# Shaping a minibinder for the thioesterase THEM4

The starting design is a 70-residue minibinder that rests its β-strands and N-terminal loop against its target, a bacterial acyl-coenzyme A thioesterase THEM4.

Target sequence: MNEGLADLSGLDQVRELLAKGLQPPFGEKLAISLIEADYGHAVFEGMPDASAYNPMGTVHGGYIATMLDSACAVATHTGLKPGFAYTTLELKVSFLRPLTERSGVVRAVGRLVSIGGRAAFAEATVHDGDGRLSATATSTLLIFQPR

Starting design: SPVELFVQRFSNKKGDEAIIYQSSNGHVKVDIEGDTVTIFLSDGTKLVYKKDDPKAAEAIEKHVAKLLEN

Modelled complex:
Amino acid sequence: MNEGLADLSGLDQVRELLAKGLQPPFGEKLAISLIEADYGHAVFEGMPDASAYNPMGTVHGGYIATMLDSACAVATHTGLKPGFAYTTLELKVSFLRPLTERSGVVRAVGRLVSIGGRAAFAEATVHDGDGRLSATATSTLLIFQPR
Amino acid sequence: SPVELFVQRFSNKKGDEAIIYQSSNGHVKVDIEGDTVTIFLSDGTKLVYKKDDPKAAEAIEKHVAKLLEN
């Protein structure tokens, strides 16, 4: 079943990456991990510490935004037909509750709202280790075939 | 319009990598695991090299160049 990642549906591509623990380099840099994926669904986890803080002593909004963006992007990826690609055009984040290293495992859940031939729309949430909602996002993604 | 090359890169903490080159002409997938480079071509061909073998880089360049032919 390893006939080339590009020949698979987006869902099968994501499943192979998950099974091998492979992810884009930025996910490795931030120490976030894809832990679950299915059609239109993705879950990332991270455990930020003080190295991820803003100057005010809470987890940087950029870290949280990266988790939301990744969850939206992978949820969209699972909806791709073979040979298609995507890129994010818009990410809007609402920060509802601060996070700290005492917040435990931070969990981002993304879902694909719709996908067509040219565009996808996704949403994501971030919860802390106690299950409290900390942030939300919406995203618009461009869908295309490489020329 | 000219043929465009789309490139995706993935890695993990062990240093494994997957690189996918794709165009309207096909794909080249490169898996790097340990000291082994494996190249998968659109036609099902599988090429295997040691990571430091210059033939690995030559093969990748050759087949990626074919993806850009019109």
């Amino acid at each position: 079943m390893n006939e080339g990642l590009a020949d698979l549906s987006g869902l099968d591509q994501v499943r192979e990456l998950l099974a091998k623990g492979l992810q884009p380099p930025f996910g490795e840099k931030l120490a976030i991990s894809l832990i679950e994926a299915d059609y239109g669904h993705a879950v990332f986890e991270g455990m930020p510490d003080a190295s991820a803080y803003n100057p005010m002593g809470t987890v940087h909004g950029g870290y949280i935004a990266t988790m939301l963006d990744s969850a939206c992007a992978v949820a969209t990826h699972t909806g791709l037909k073979p040979g298609f690609a995507y890129t994010t055009l818009e990410l809007k984040v609402s920060f509802l509750r601060p996070l700290t290293e005492r917040s435990g495992v931070v969990r981002a859940v993304g879902r694909l709202v719709s996908i067509g031939g040219r565009a996808a729309f996704a949403e994501a949430t971030v919860h802390d280790g106690d299950g409290r909602l900390s942030a939300t996002a919406t995203s618009t993604l461009l869908i295309f075939q490489p020329r | 319009s000219p043929v465009e090359l789309f490139v995706q890169r993935f890695s993990n903490k062990k240093g494994d990598e997957a690189i996918i080159y794709q165009s309207s002409n096909g794909h080249v997938k490169v898996d790097i695991e340990g000291d082994t480079v494996t190249i998968f071509l659109s036609d099902g061909t599988k090429l295997v090299y040691k990571k430091d073998d210059p033939k690995a880089a030559e093969a990748i360049e050759k087949h990626v160049a074919k993806l850009l032919e019109n």

On the binder's first strand, F10 lies against target L17, L22, Q23 and P24, while S11 pairs backbone to backbone with target Q23. Binder N12 hydrogen-bonds to the backbone of target K20 and touches L22. Binder F6 meets target A85, F144 and P146, and binder S1 and E4 hold the target's terminal R147. From the other strands, I20, H27, K29 and F40 reach the target's N-terminal loop.

However plausible they seem, all structures and binding effects here are computed, not measured. Each candidate is made from, and compared with, the reference: the best design so far, initially the starting one.

## 1. E4A and S11N

What happens when binder E4 becomes alanine and S11 asparagine?

Result: Predicted affinity falls sharply. In the reference, these residues form backbone hydrogen bonds with target R147 and Q23, respectively; the candidate has no reliable placement. Both new residues could in principle keep such bonds, so the cause is unclear.

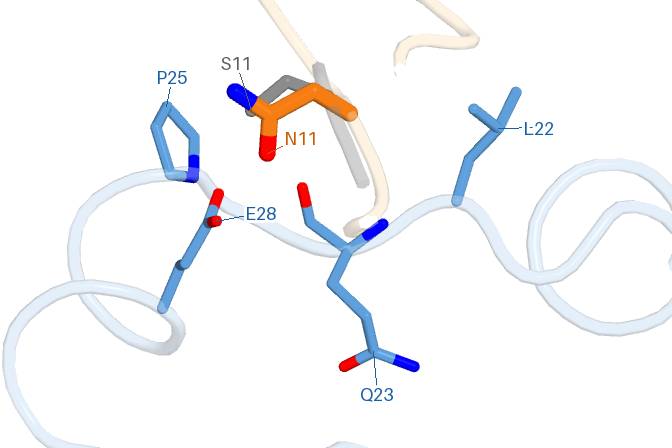
S11N beside target L22, Q23, P25 and E28, with the old side chain gray, the new one orange and target residues blue. The close-ups each come from a single predicted structure, whose polar contacts are dashed; some don't hold up in repeat predictions, and the text doesn't count them.

## 2. A65D

How does an aspartate fare in the binder's helix?

Result: A65D is predicted to bind worse. A65 has no consistent contact with the target, yet the binding arrangement becomes uncertain. The contacts do not explain this, though aspartate may destabilize the helix.

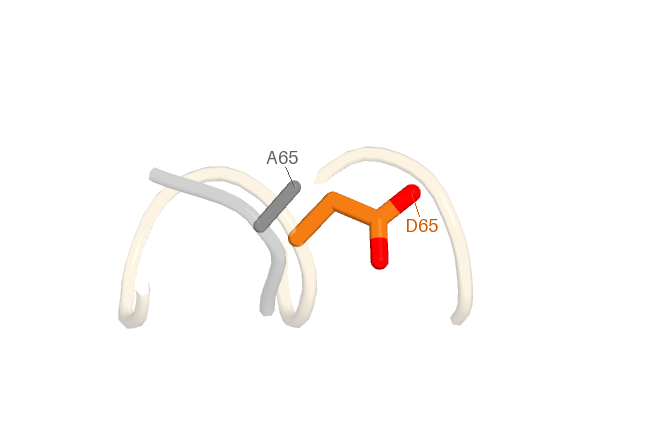
A65D, with no target residue near enough to draw.

## 3. F10G and D16E

What if binder F10 becomes glycine while D16 lengthens to glutamate?

Result: The calculation strongly disfavors the pair. F10 covers the patch around target L17, L22 and P24, whereas D16 only grazes L22, and the candidate cannot be placed with confidence. Losing the ring is the likelier cause, although the changes are not separated.

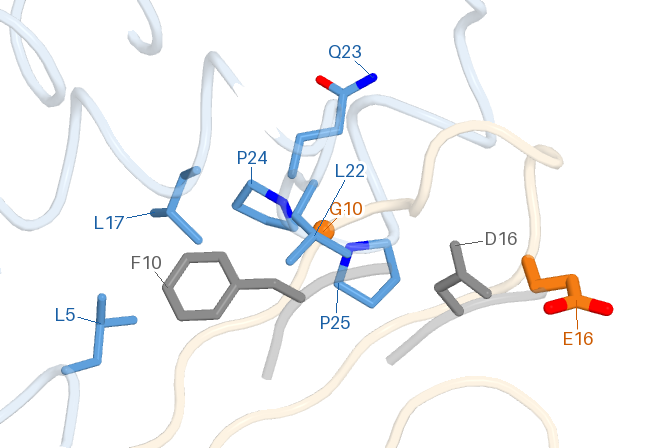
F10G and D16E, laid onto the reference pose, near target L5, L17, L22 and P24.

## 4. F10I and K13Y

What do isoleucine at binder position 10 and tyrosine at 13 do?

Result: Together they are predicted to be very damaging. The reference has F10 on the target's L17/L22 patch and K13 brushing target E28; no dependable complex emerges for the candidate. Isoleucine is hydrophobic but may not replace a broad, flat ring, and K13Y could also contribute.

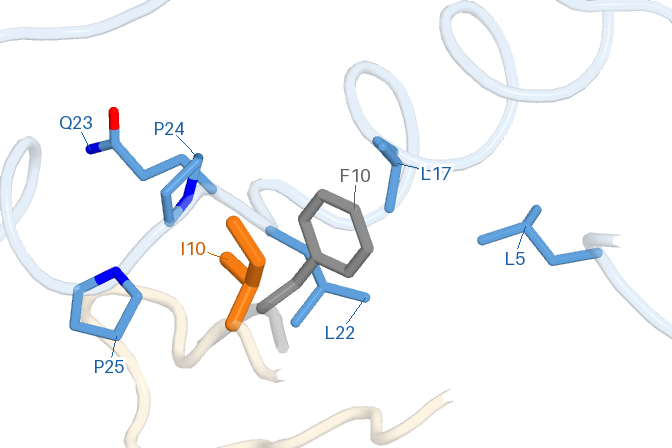
F10I, overlaid on the reference pose, among target L17, L22, Q23 and P24.

## 5. N12R

How does arginine compare with the binder's N12?

Result: N12R is predicted to bind far worse. Asparagine hydrogen-bonds to the backbone of target K20 and leans on L22, while arginine leaves the binder's position unresolved. This single change suggests that a short polar side chain suits the spot better than a long, charged one.

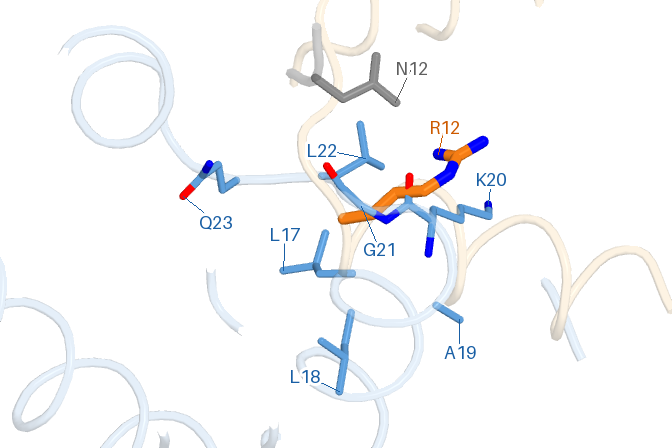
N12R, superimposed on the reference pose, near target K20, G21 and L22.

## 6. V3T

What follows from replacing binder V3 with threonine?

Result: Predicted affinity is essentially unchanged, and V3 stays. Both residues merely skim target R147, so a hydroxyl on a similarly sized side chain probably alters little.

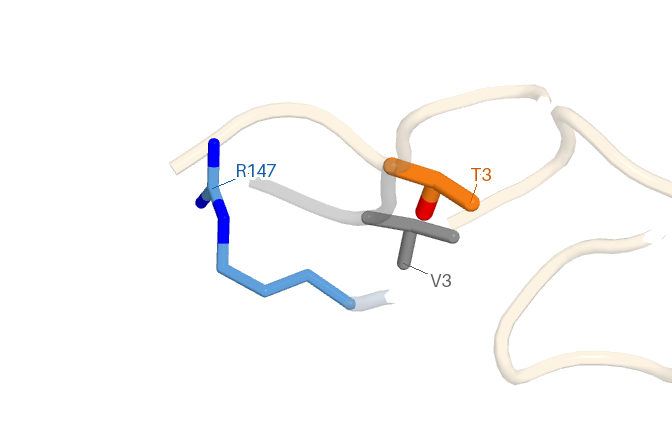
V3T next to target R147.

## 7. S1R

What if the binder begins with arginine instead of serine?

Result: S1R is predicted to be tolerated, without a gain, and is not kept. A hydrogen bond to target R147 gives way to two neighboring positive charges. Chain ends are often mobile and exposed to water, which may soften both the loss and the repulsion.

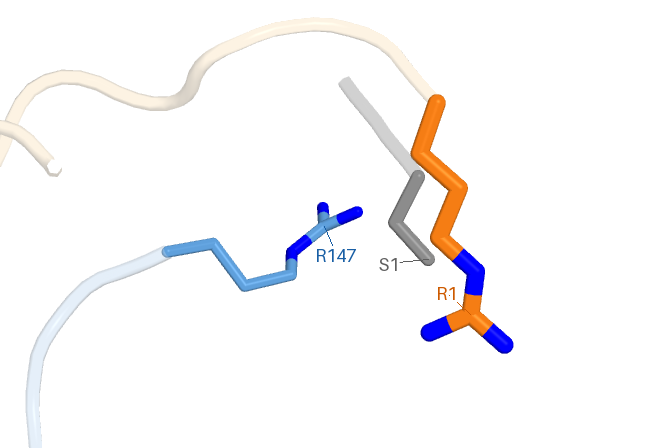
S1R alongside target R147.

## 8. E4Q and R9E

What comes of neutralizing binder E4 and reversing the charge of R9?

Result: Predicted affinity drops steeply. E4 lies against target R147 and bonds to its backbone, and R9 lightly touches target Q23, P24 and P25; the candidate finds no trustworthy fit. Altered electrostatics may be responsible, but neither change can be singled out.

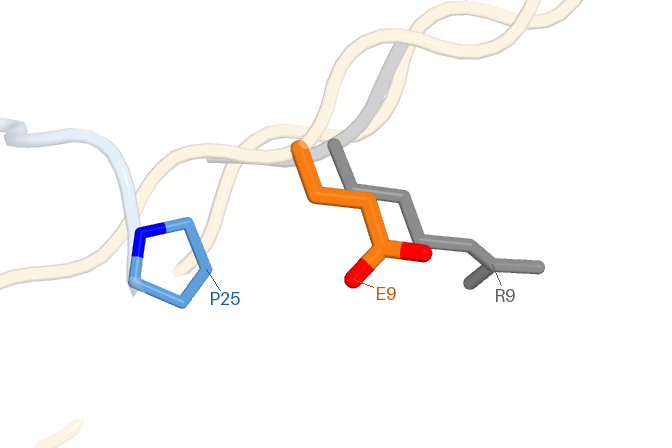
R9E near target P25.

## 9. F10W and K13A

How does the binder fare with tryptophan at 10 and alanine at 13?

Result: This candidate is disfavored by the calculation. It replaces the ring on the target's L17/L22 patch and a lysine barely reaching target E28, and its own contacts are uncertain. Tryptophan may be too bulky, though K13A clouds that inference.

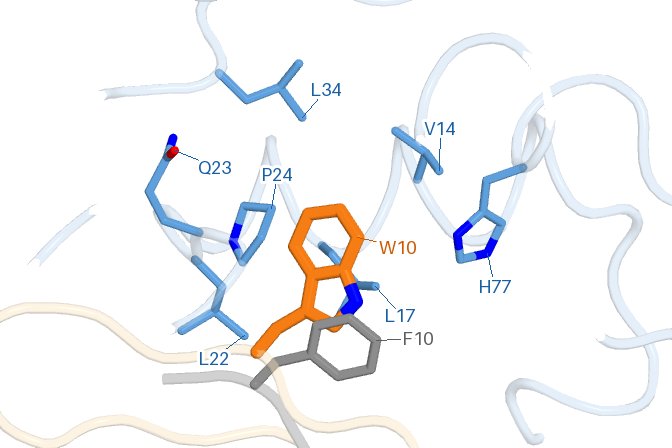
F10W with target L17, L22, P24 and H77 among its neighbors.

## 10. S11G

What happens when binder S11 loses its side chain?

Result: S11G is predicted to bind about as well as the reference, which stays in place. Glycine keeps the backbone hydrogen bond with target Q23, suggesting that the serine hydroxyl adds little.

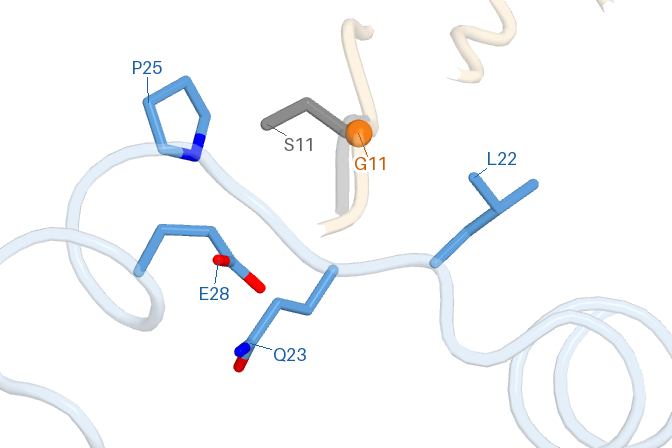
S11G beside target L22, Q23, P25 and E28.

## 11. H27W

What does a larger ring do at binder position 27, on the third strand?

Result: The calculation treats H27W as neutral, and it is not carried forward. Like histidine, tryptophan touches target A6 and hydrogen-bonds to D7. It also spreads over target G4 and D7, but the extra contact brings no clear predicted benefit.

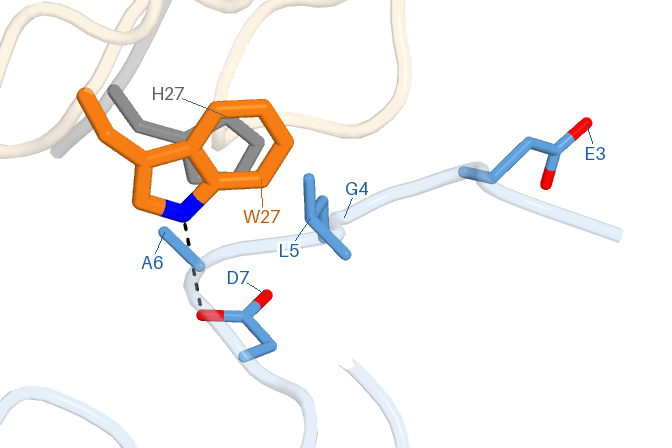
H27W along target G4, L5, A6 and D7.

## 12. Q22F and H27W

What if that tryptophan comes with phenylalanine at binder position 22?

Result: The combination is predicted to bind much worse. Reference Q22 sits at the fringe of target A6, G83 and P146, and H27 also meets A6; the candidate has no well-defined pose. Since H27W alone is tolerated, Q22F is implicated, either by itself or through crowding between the rings.

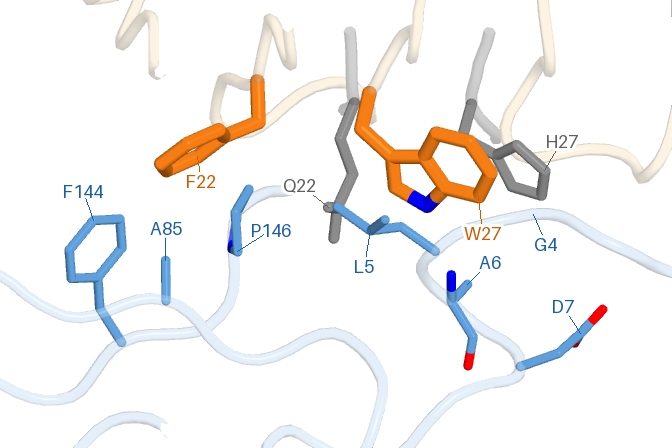
H27W and Q22F near target A6, D7, F144 and P146.

## 13. Q8L and S11I

How do two hydrophobic changes on the binder's first strand perform?

Result: Predicted affinity falls. Q8 only brushes target H77 and S11 pairs with the backbone of target Q23, but the new residues' contacts cannot be assigned. With glycine tolerated at 11, added bulk there is a possible cause, as is Q8L.

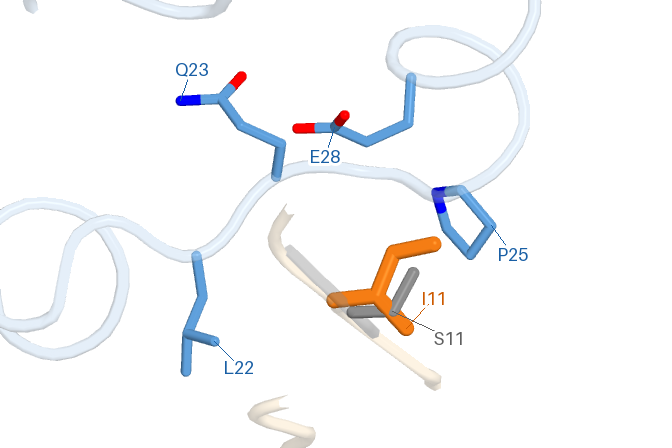
S11I near target L22, Q23, P25 and E28.

## 14. R9I and Q22Y

What is the effect of isoleucine at binder position 9 with tyrosine at 22?

Result: The pair is heavily disfavored by the calculation. R9 makes only glancing contact around target P24, as does Q22 around target G83 and P146, yet the candidate lacks a convincing placement. These light contacts do not explain so large a loss, although it echoes the other candidate with a ring at 22.

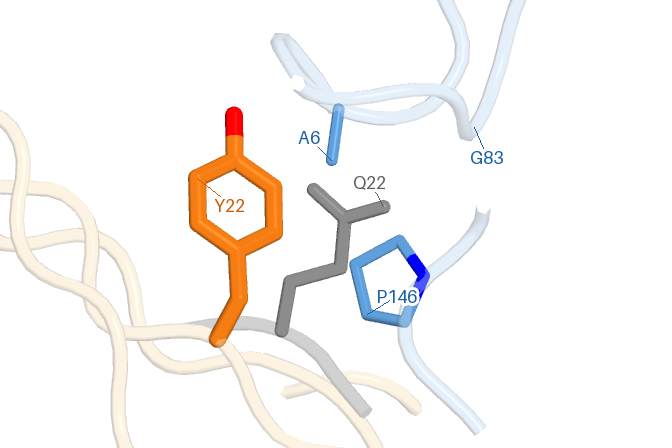
Q22Y with target A6, G83 and P146.

## 15. K29E

What happens when the charge of binder K29, on the third strand, is reversed?

Result: Predicted affinity rises, and the K29E candidate becomes the reference. Lysine forms a salt bridge with target E16 but also sits near the positive target K20. Glutamate gives up that bridge, stays against target G4 and L5, and hydrogen-bonds to the backbone of L5 and A6. A carboxylate can accept bonds from backbone NH groups, which, along with relief of the repulsion, probably explains the gain. Binder K13, I20 and F40 also gain contacts with target E28, A6 and G4, respectively.

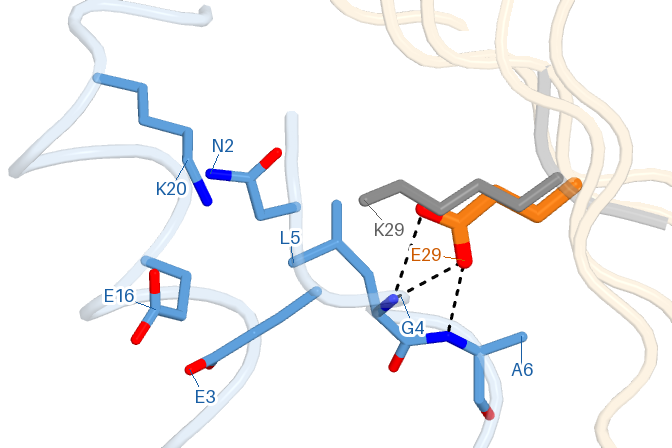
K29E near target G4, L5, A6, E16 and K20.

## 16. F10Y and S23T

With E29 in place, what do tyrosine at binder position 10 and threonine at 23 bring?

Result: The pair is predicted to be advantageous, and both changes join the reference. Y10 covers target L17, L22, Q23 and P24 as F10 does, plausibly because the ring shape is preserved. T23, like serine, hardly reaches target P146. Binder E4 loses a salt bridge to target R147, and K13 its packing against target E28, so the contacts do not account for the improvement.

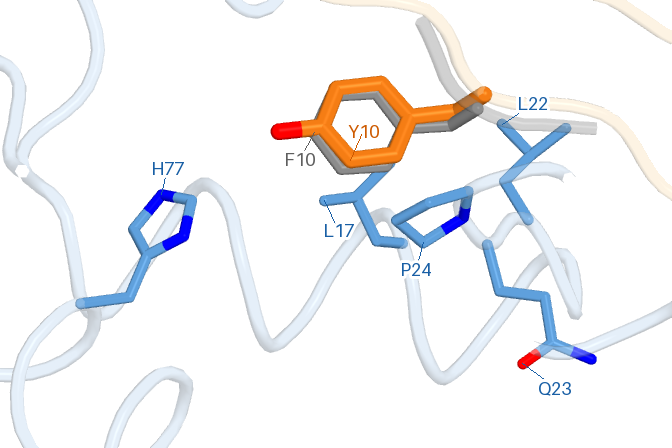
F10Y among target L17, L22, Q23, P24 and H77.

## 17. F6L and A18V

What if binder F6 shrinks to leucine while A18 grows to valine?

Result: The calculation favors this candidate, making it the new reference. F6 rests on target A85 and F144 in the preceding design, whereas L6 meets F144 and P146. On the second strand, V18 settles against target L5, which alanine scarcely reaches, and binder E4 gains contact with target P146. A closer hydrophobic fit is plausible, but neither change can take sole credit.

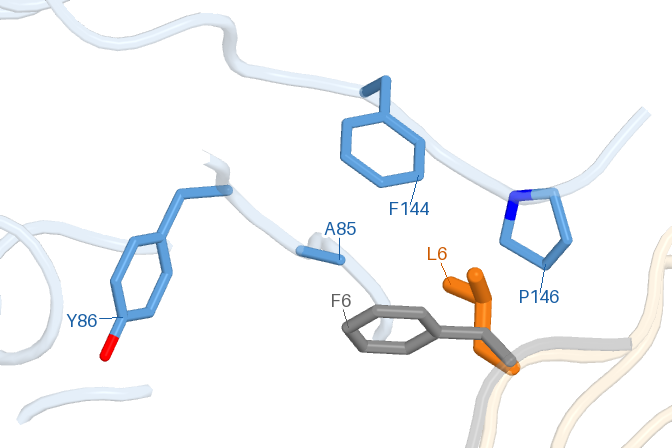
F6L beside target A85, Y86, F144 and P146.

## What does this target want from a binder?

The best design overall carries F6L, F10Y, A18V, S23T and K29E. It is predicted to bind far better than the starting design, and its interface is modelled with confidence.

Final design: SPVELLVQRYSNKKGDEVIIYQTSNGHVEVDIEGDTVTIFLSDGTKLVYKKDDPKAAEAIEKHVAKLLEN

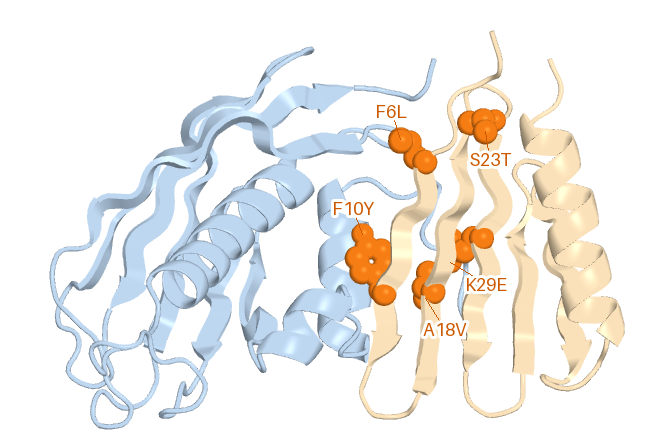
The whole final complex, with the target pale blue, the binder pale orange and side chains that differ from the start as orange spheres.

Along the target's L17 to P24 stretch, the predictions favor a single aromatic ring at binder position 10, a small residue at 11 whose backbone pairs with target Q23, and asparagine at 12 to reach the backbone of target K20.

At the target's N-terminal loop, they favor glutamate at binder position 29, bonding to the backbone of target L5 and A6. This is the only gain traced to a single change. Binder V18, I20 and F40 supply hydrophobic packing along the same loop, and position 27 accepts histidine or tryptophan.

At the target's C-terminus, the favored design sets binder L6 against F144 and P146 and pairs the backbone of binder E4 with R147. Binder Q22 touches target P146 and hydrogen-bonds to the backbone of G83, suggesting a role for its amide.

The predictions argue directly against arginine at binder position 12 and aspartate at 65. Less certainly, because these changes come in pairs, they discourage glycine, isoleucine or tryptophan at 10, larger residues at 11, aromatic rings at 22, and replacing E4 or R9. The changes tried at binder positions 1 and 3 make little predicted difference.